# Nanobody design against putative ankyrin repeat protein R664

The target is putative ankyrin repeat protein R664 from Acanthamoeba polyphaga mimivirus.

Target sequence: MDQTQYILNKKLVEFLLYSNQDCSLIVIDALITIGANVNYIDETNYNDTPILSVITKTSESNPETVKLLLDKGADVNYQNKYHETALMRTIKYGNFGIAKILLDYGANPYLLDYKNRNSIMIAKEFNVIPMLNIINLYDKKNKDNSDKIRLEIDRIVNIFVD

Starting nanobody, numbered sequentially rather than by an antibody scheme: EVQLVESGGGLVQPGGSLTLSCAASGFAFRLYAMAWYRQAPGKKRELVAGVLVRGYARYMDSVKGRFTISRDNAKNSVYLQMNSLRAEDTAVYYCAADKFFYGDEDDYYWGQGTLVTVSS

Folding the sequences together gives this model.
Amino acid sequence: MDQTQYILNKKLVEFLLYSNQDCSLIVIDALITIGANVNYIDETNYNDTPILSVITKTSESNPETVKLLLDKGADVNYQNKYHETALMRTIKYGNFGIAKILLDYGANPYLLDYKNRNSIMIAKEFNVIPMLNIINLYDKKNKDNSDKIRLEIDRIVNIFVD
Amino acid sequence: EVQLVESGGGLVQPGGSLTLSCAASGFAFRLYAMAWYRQAPGKKRELVAGVLVRGYARYMDSVKGRFTISRDNAKNSVYLQMNSLRAEDTAVYYCAADKFFYGDEDDYYWGQGTLVTVSS
Repeated sequence: MDQTQYILNKKLVEFLLYSNQDCSLIVIDALITIGANVNYIDETNYNDTPILSVITKTSESNPETVKLLLDKGADVNYQNKYHETALMRTIKYGNFGIAKILLDYGANPYLLDYKNRNSIMIAKEFNVIPMLNIINLYDKKNKDNSDKIRLEIDRIVNIFVD
Repeated sequence: EVQLVESGGGLVQPGGSLTLSCAASGFAFRLYAMAWYRQAPGKKRELVAGVLVRGYARYMDSVKGRFTISRDNAKNSVYLQMNSLRAEDTAVYYCAADKFFYGDEDDYYWGQGTLVTVSS
């Protein structure tokens, strides 16, 4: 990786970790457009990629930023040093709107972390009922894409908006 | 500089109650899962209770219904309310901060501990 590529990748990660919401989409889009790797592995931060870095912020996480990264080709099922997925991280922070977006883009709740726990097991361990309900409704949605199921997912997400 | 400072330990009779407190500083407290661990003499340190950023909690089986973990993100503090105390609850209790909530104790920030003694 040349010096220009490294600088672009580090700026993307730093912006995702530390910027405020108001200007982030324009800057993130620009960085990726000029060559930042949307799947850059930050070895200084537990092998997180941009999709994991953006979820490090709790109530300041921007669902549109997550959607932008995914639209630009971020790996929704990437697993860091601890085999942590972005979906698992939403459980710790209670970011159910982001969890919905990840699931819309094909997040797999059955992938295992390095302790052999998947997203469902982690949510059960901490009794995170909204996450369990969302995952169950997405299993139903994949089999029956009715408006009733979609409205129930949106209802759950809106109760817990950050 | 990271600090976790426990308080509230002491001597209590069986069936009594104590509240442990842990004050955190030097890191972004609201981004961490918090936990209480305990270590009795001659035993391995064990997880007592854990709490996620938004207050979702887990407990070891022997303390469910008796202990309650909570956090106050505005005060950077975590608490352990201990009710119906038993002799086997005697231990040094440690506050811990876990950025990734994976139970890898090597990556935790640790407090210095506060002693709880349950004795007649």

All structures and binding effects described here are computed, not measured.

## CDR2 near target Phe126 and CDR3 near target Tyr82

The first candidate, binder Arg58→Met, is predicted to bind far more weakly than the starting design. In CDR2, the arginine lies against target Glu125 and Phe126 and forms a salt bridge with the glutamate, despite the nearby positive charge of target Arg117. Methionine cannot make that bridge, a plausible cause, but the mutant cannot be placed reliably on the target.

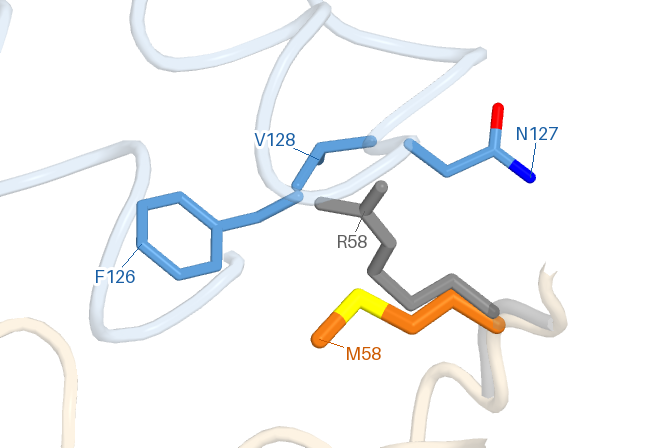
Arg58→Met near target Phe126, Asn127 and Val128 (blue), with the old binder laid onto the new pose, the old side chain gray and the new one orange. Here and below, any dashes link polar atoms that lie close in one sampled model; the discussion ignores those that don't recur across predictions.

Phe100→Asn, in the binder's CDR3, is predicted to be neutral. The ring rests on target Tyr46 and Tyr82, while asparagine touches only Tyr46 and hydrogen-bonds to it. Elsewhere, binder Arg54 gains a salt bridge with target Glu60 and binder Leu52 leaves target Ile91. Gains and losses appear to cancel, and Phe100 stays.

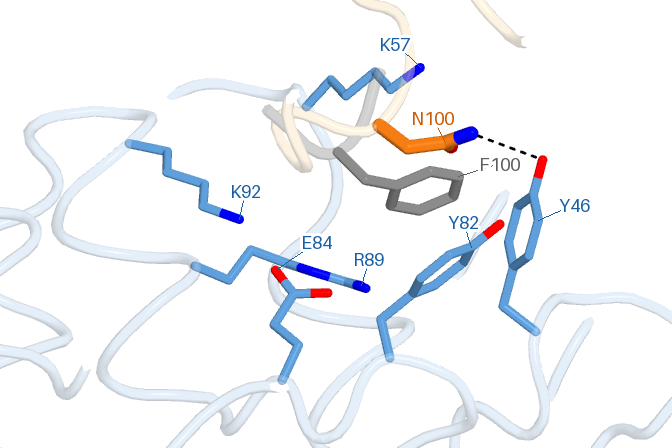
Phe100→Asn with target Tyr46, Tyr82, Glu84 and Arg89.

Binder Asp104→Leu is predicted to leave binding about the same. Aspartate only grazes target Tyr114, whereas leucine settles against both that ring and target Tyr82. Lost hydrogen bonds, from binder Phe101 to target Arg117 and from binder Asp107 to target Tyr82, may offset the added packing. The mutation is not kept.

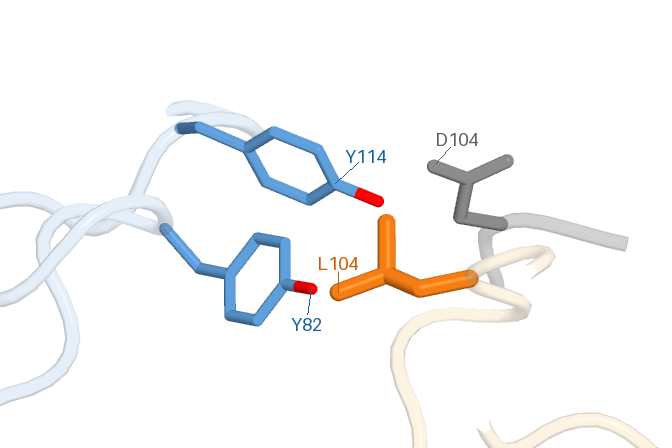
Asp104→Leu beside target Tyr82 and Tyr114.

## The loops around target Lys92, Tyr93 and Phe126

In CDR1, Leu31→Phe is predicted to make little difference. The larger side chain keeps target Thr58 and trades packing against target Tyr93 for Lys57, while the backbone hydrogen bond to Tyr93 persists. Extra bulk seems only to move the contact, so leucine remains.

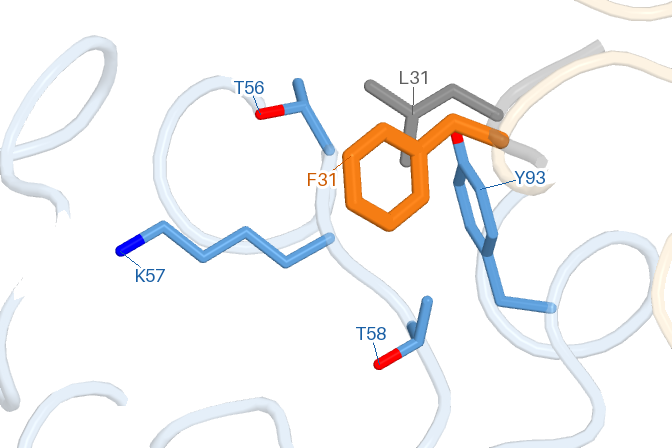
Leu31→Phe with target Thr56, Lys57, Thr58 and Tyr93.

Leu52→Asn in CDR2 is predicted to diminish binding greatly. Leucine sits against target Ile91, Lys92 and Phe126, a largely nonpolar surface if the lysine's carbon chain is included. Burying a polar amide there is probably costly, though the mutant's placement is too uncertain to assign contacts.

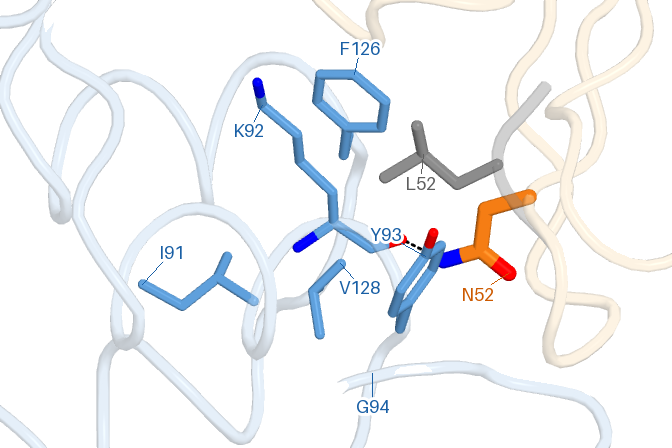
Leu52→Asn among target Ile91, Lys92, Phe126 and Val128.

With Phe101→Gln in CDR3, the nanobody is predicted to bind more weakly. Phenylalanine contacts target Lys92, Ile122 and Phe126, and its backbone hydrogen-bonds to target Arg117. Glutamine retains only the Lys92 contact, suggesting that this patch needs a hydrophobic partner. The starting design remains the best design so far.

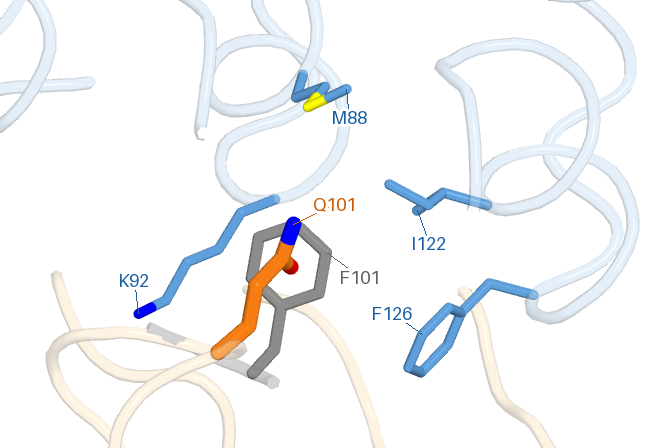
Phe101→Gln with target Met88, Lys92, Ile122 and Phe126.

Binder Tyr102→Phe is predicted to boost binding. Tyrosine lies among target Tyr82, Glu84, Asp113 and Tyr114, hydrogen-bonding to Glu84. Without its hydroxyl, the ring moves to target Phe126. Binder Phe100 leaves target Tyr46 and takes over the Asp113 and Tyr114 contacts, while binder Phe101 reaches target Met88. Giving up the polar anchor apparently lets CDR3 arrange its rings more favorably. This candidate becomes the best design so far.

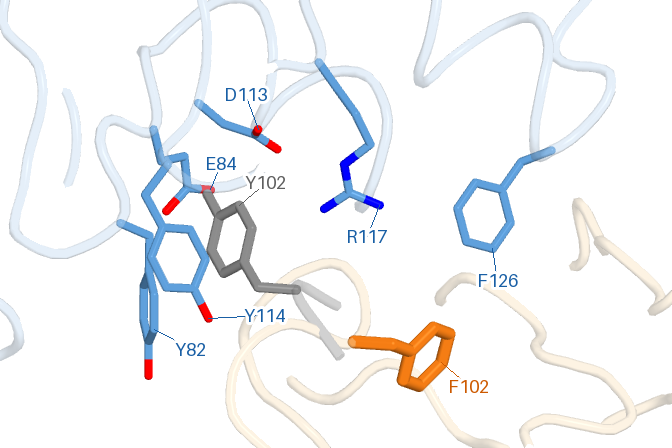
Tyr102→Phe with target Tyr82, Glu84, Asp113, Tyr114 and Phe126.

## CDR2 beside target Gly94 and Phe96

Against the design carrying Phe102, binder Arg54→Lys is predicted to be neutral. Arginine touches target Gly94 and hydrogen-bonds to the backbones of target Gly94 and Phe160. Lysine still touches Gly94 and replaces those bonds with a salt bridge to target Asp162, seemingly an even trade. It is not carried forward.

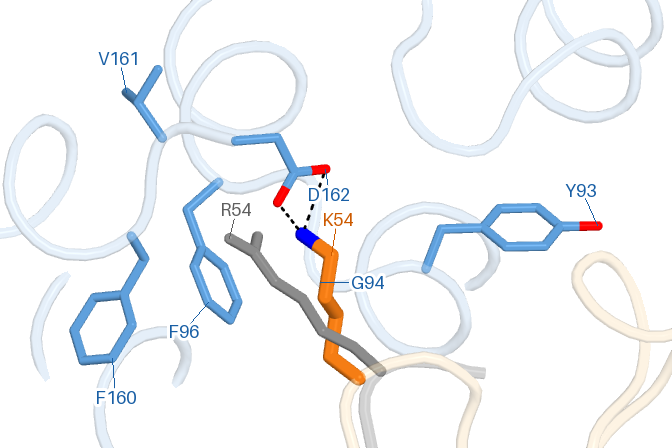
Arg54→Lys near target Gly94, Phe160 and Asp162.

Binder Arg54→Leu is predicted to bind about as tightly as the best design so far. Leucine cannot make arginine's side-chain hydrogen bonds, but it lies against target Tyr93 as well as Gly94. Neither the charge nor those bonds appear essential, although arginine is retained.

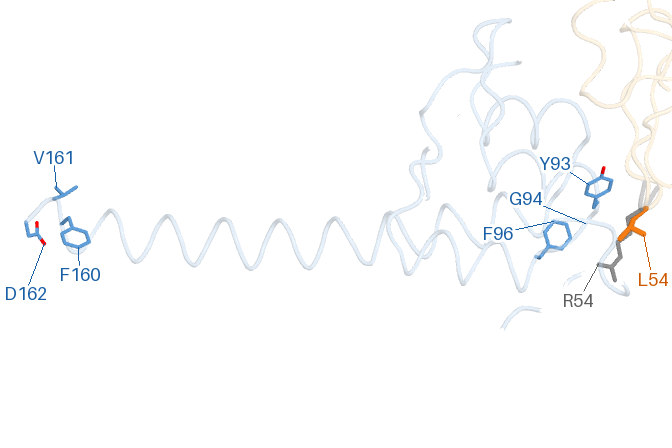
Arg54→Leu near target Tyr93, Gly94 and Phe160.

For binder Tyr56→Phe, the prediction is essentially unchanged binding. Both rings cover target Phe96, Val128 and Pro130, so the hydroxyl probably contributes little on this hydrophobic patch. Tyrosine stays.

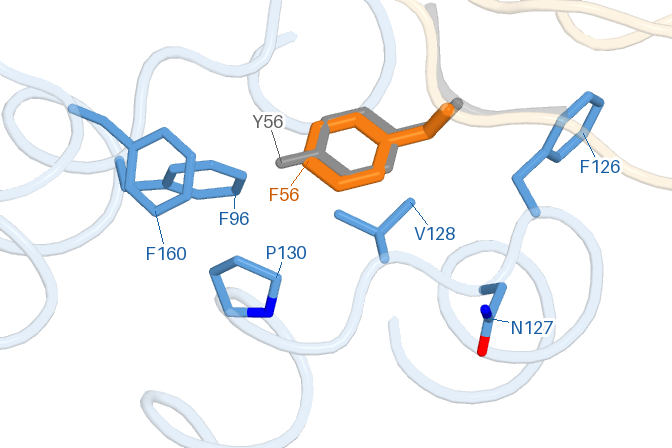
Tyr56→Phe with target Phe96, Val128 and Pro130.

Binder Arg54→Val is predicted to be deleterious. Valine touches target Tyr93 but has none of arginine's contacts with target Gly94 and Phe160, and binder Tyr56 loses target Pro130. Arginine, lysine and leucine all reach Gly94, so the short, beta-branched valine may simply have the wrong shape for this gap.

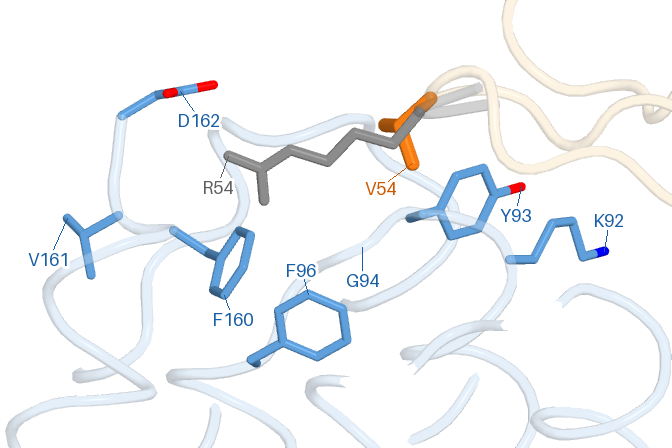
Arg54→Val near target Tyr93, Gly94, Phe96 and Phe160.

## The aromatic contacts of CDR3 and CDR2

Binder Phe100→Leu is predicted to diminish binding. The ring now spans target Tyr82, Glu84, Asp113 and Tyr114, whereas leucine meets target Tyr46 and Tyr82 and makes a backbone hydrogen bond to target Lys92. The nanobody shifts, and binder Leu52 loses target Ile91. Asparagine is tolerated here alongside binder Tyr102, so the ring may matter mainly once Phe102 has rearranged the loop.

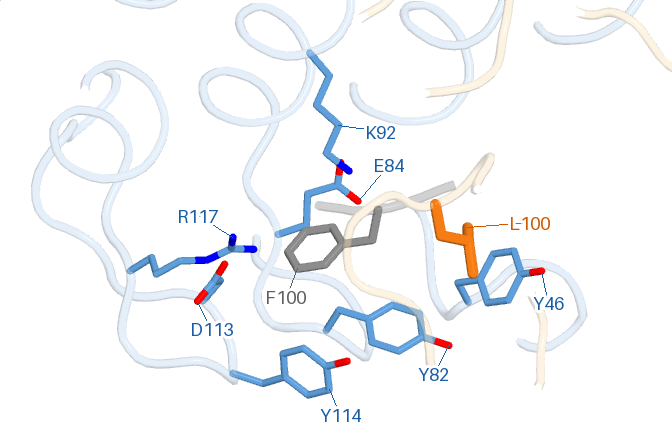
Phe100→Leu with target Tyr46, Tyr82, Glu84, Asp113 and Tyr114.

Together, binder Tyr56→Phe and Phe101→Val are predicted to be neutral. Phe56 keeps the tyrosine's contacts. Val101 holds target Lys92 and Phe126 and the backbone bond to target Arg117, but gives up target Met88, Ile91 and Ile122. The contrast with glutamine suggests that nonpolar character counts for more than size, though the two candidates also differ elsewhere. Neither mutation is kept.

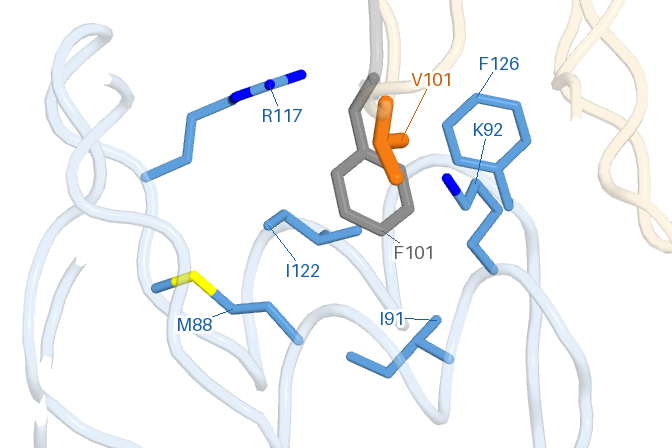
Phe101→Val with target Met88, Ile91, Lys92, Arg117, Ile122 and Phe126.

## CDR1 and the start of CDR3

Binder Arg30→Ser is predicted to be slightly beneficial. Arginine only brushes target Thr58 and Tyr93, and serine is just as peripheral, near target Lys57 and Tyr93. The contacts do not explain the small gain. Ser30 joins Phe102 in the best design so far.

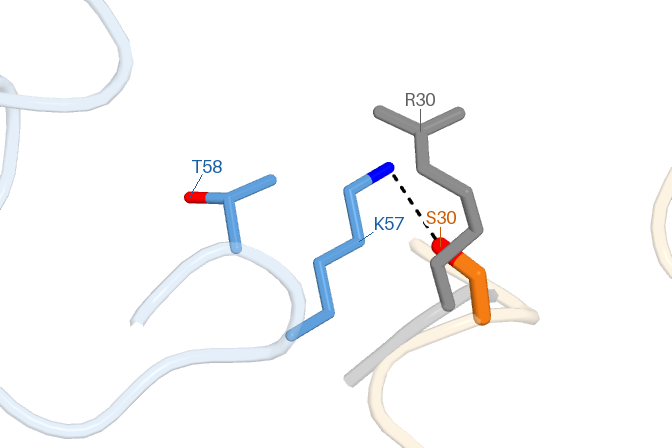
Arg30→Ser near target Lys57 and Thr58.

The candidate combining binder Leu31→Glu and Lys99→Arg is predicted to bind slightly more tightly. Position 31 exchanges packing against target Lys57 and Tyr93 for a backbone hydrogen bond to target Lys92. Arg99 keeps its predecessor's backbone bond to Lys92 and adds contact with target Tyr46, though its charge comes close to that of Lys92. Binder Leu52 also gains contact with that lysine. Neither mutation can be credited separately, and both are carried forward.

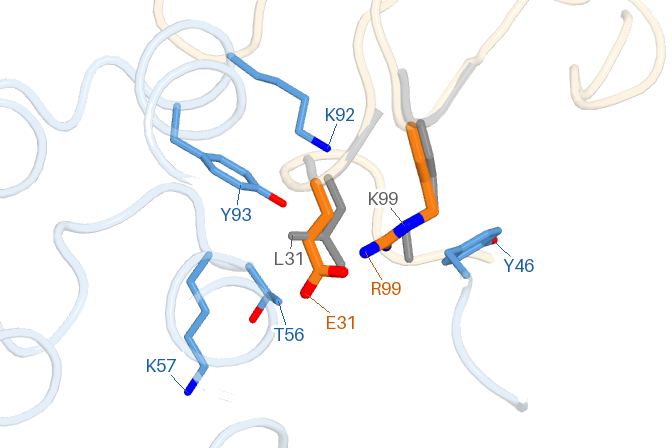
Leu31→Glu and Lys99→Arg with target Tyr46, Lys57, Lys92 and Tyr93.

The binder reversion Ser30→Arg is predicted to have no appreciable effect. Serine now skims target Tyr93, and arginine adds only a glancing contact with target Thr58. Serine stays, but its earlier advantage looks marginal or dependent on its neighbors.

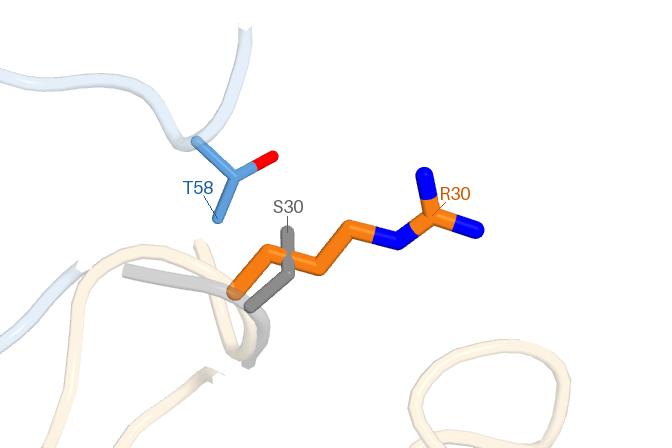
Ser30→Arg near target Thr58.

## CDR2 and CDR3, from target Phe126 to Tyr46

Pairing binder Arg58→Lys with Phe101→Tyr is predicted to be deleterious. Lysine preserves the packing and the salt bridge to target Glu125, but sits near the like charge of target Arg117. Tyr101 keeps target Met88, Ile122 and Phe126 while losing Ile91 and Lys92, and binder Glu31 loses its bond to Lys92. Charge repulsion or a hydroxyl in a nonpolar site could be responsible, but the pair does not separate them.

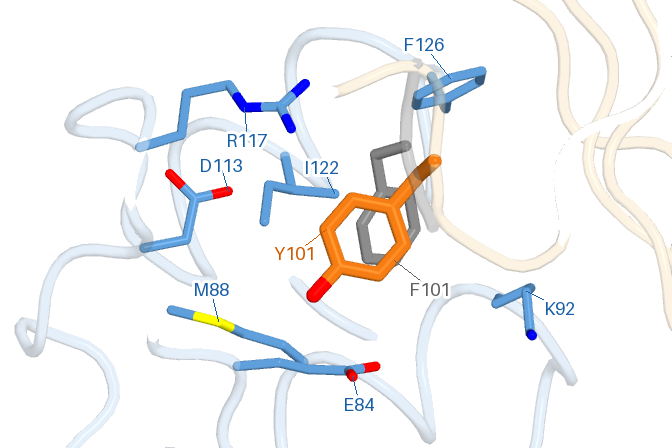
Phe101→Tyr with target Met88, Lys92, Arg117, Ile122 and Phe126.

With Leu52→Val, the binder is predicted to bind more weakly. Valine still meets target Lys92 and Phe126 but falls short of Ile91, and hydrogen bonds from binder Arg54 to target Phe160 and binder Gly103 to target Lys115 disappear. Together with the asparagine result, this suggests that the site needs both leucine's hydrophobicity and its reach.

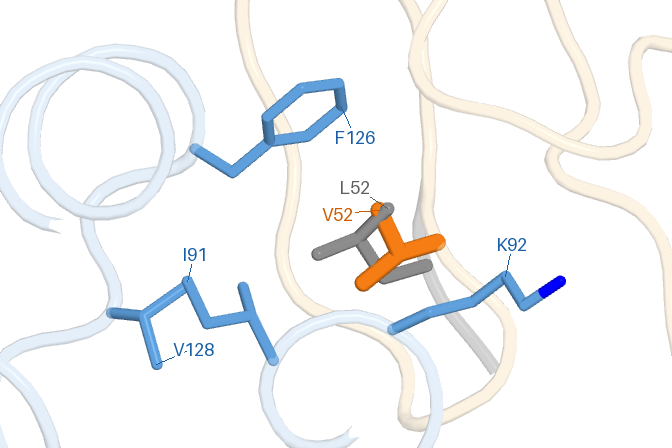
Leu52→Val among target Ile91, Lys92, Phe126 and Val128.

Binder Arg99→Tyr with Phe100→His is predicted to diminish binding. Tyr99 keeps the backbone bond to target Lys92 but leaves target Tyr46. His100 lies against target Tyr46 and Tyr82 and hydrogen-bonds to target Glu84 and Arg89, abandoning Asp113 and Tyr114. Binder Phe101 loses target Met88, Ile91 and its bond to Arg117. The new polar contacts apparently fail to repay the lost packing, although neither mutation can be blamed alone. Both are set aside.

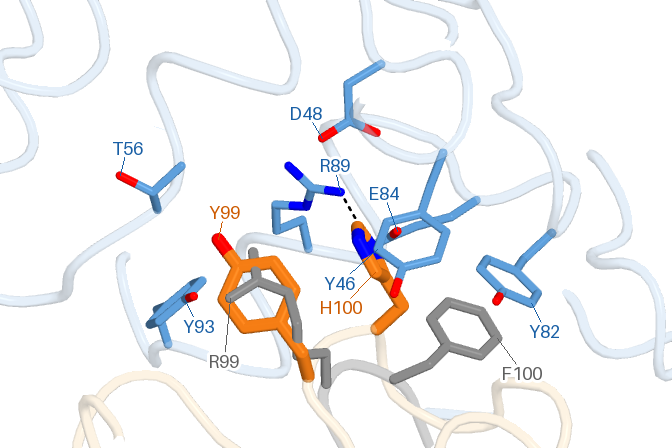
Arg99→Tyr and Phe100→His with target Tyr46, Tyr82, Glu84 and Arg89.

## The whole interface

The best design overall carries Arg30→Ser, Leu31→Glu, Lys99→Arg and Tyr102→Phe. It is predicted to bind far more tightly than the starting nanobody, and its interface is modelled with confidence.

Final sequence: EVQLVESGGGLVQPGGSLTLSCAASGFAFSEYAMAWYRQAPGKKRELVAGVLVRGYARYMDSVKGRFTISRDNAKNSVYLQMNSLRAEDTAVYYCAADRFFFGDEDDYYWGQGTLVTVSS

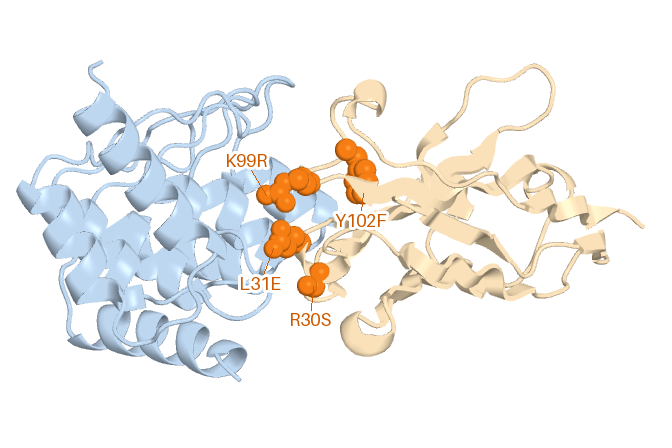
The final complex, with the target pale blue, the binder pale orange and the side chains that differ from the start as orange spheres.

The predictions favor a hydrophobic core around target Ile91, Lys92, Ile122 and Phe126. On the binder, this means leucine at 52, a nonpolar residue at 101, where phenylalanine reaches furthest across the patch, and phenylalanine rather than tyrosine at 102. In that arrangement, binder Phe100 covers target Tyr82 and Tyr114. Beside the core, the predictions favor binder Arg58 paired with target Glu125, and accept either tyrosine or phenylalanine at binder position 56.

Binder position 54 tolerates charged or nonpolar side chains that reach target Gly94. Binder residues 31, 53 and 99 hold target Lys92 through backbone hydrogen bonds, with a slight predicted preference for Glu31 and Arg99 together, while position 30 matters little. The predictions argue against polar amides at binder positions 52 and 101, valine at 52 or 54, methionine at 58, and leucine at 100 once Phe102 is in place.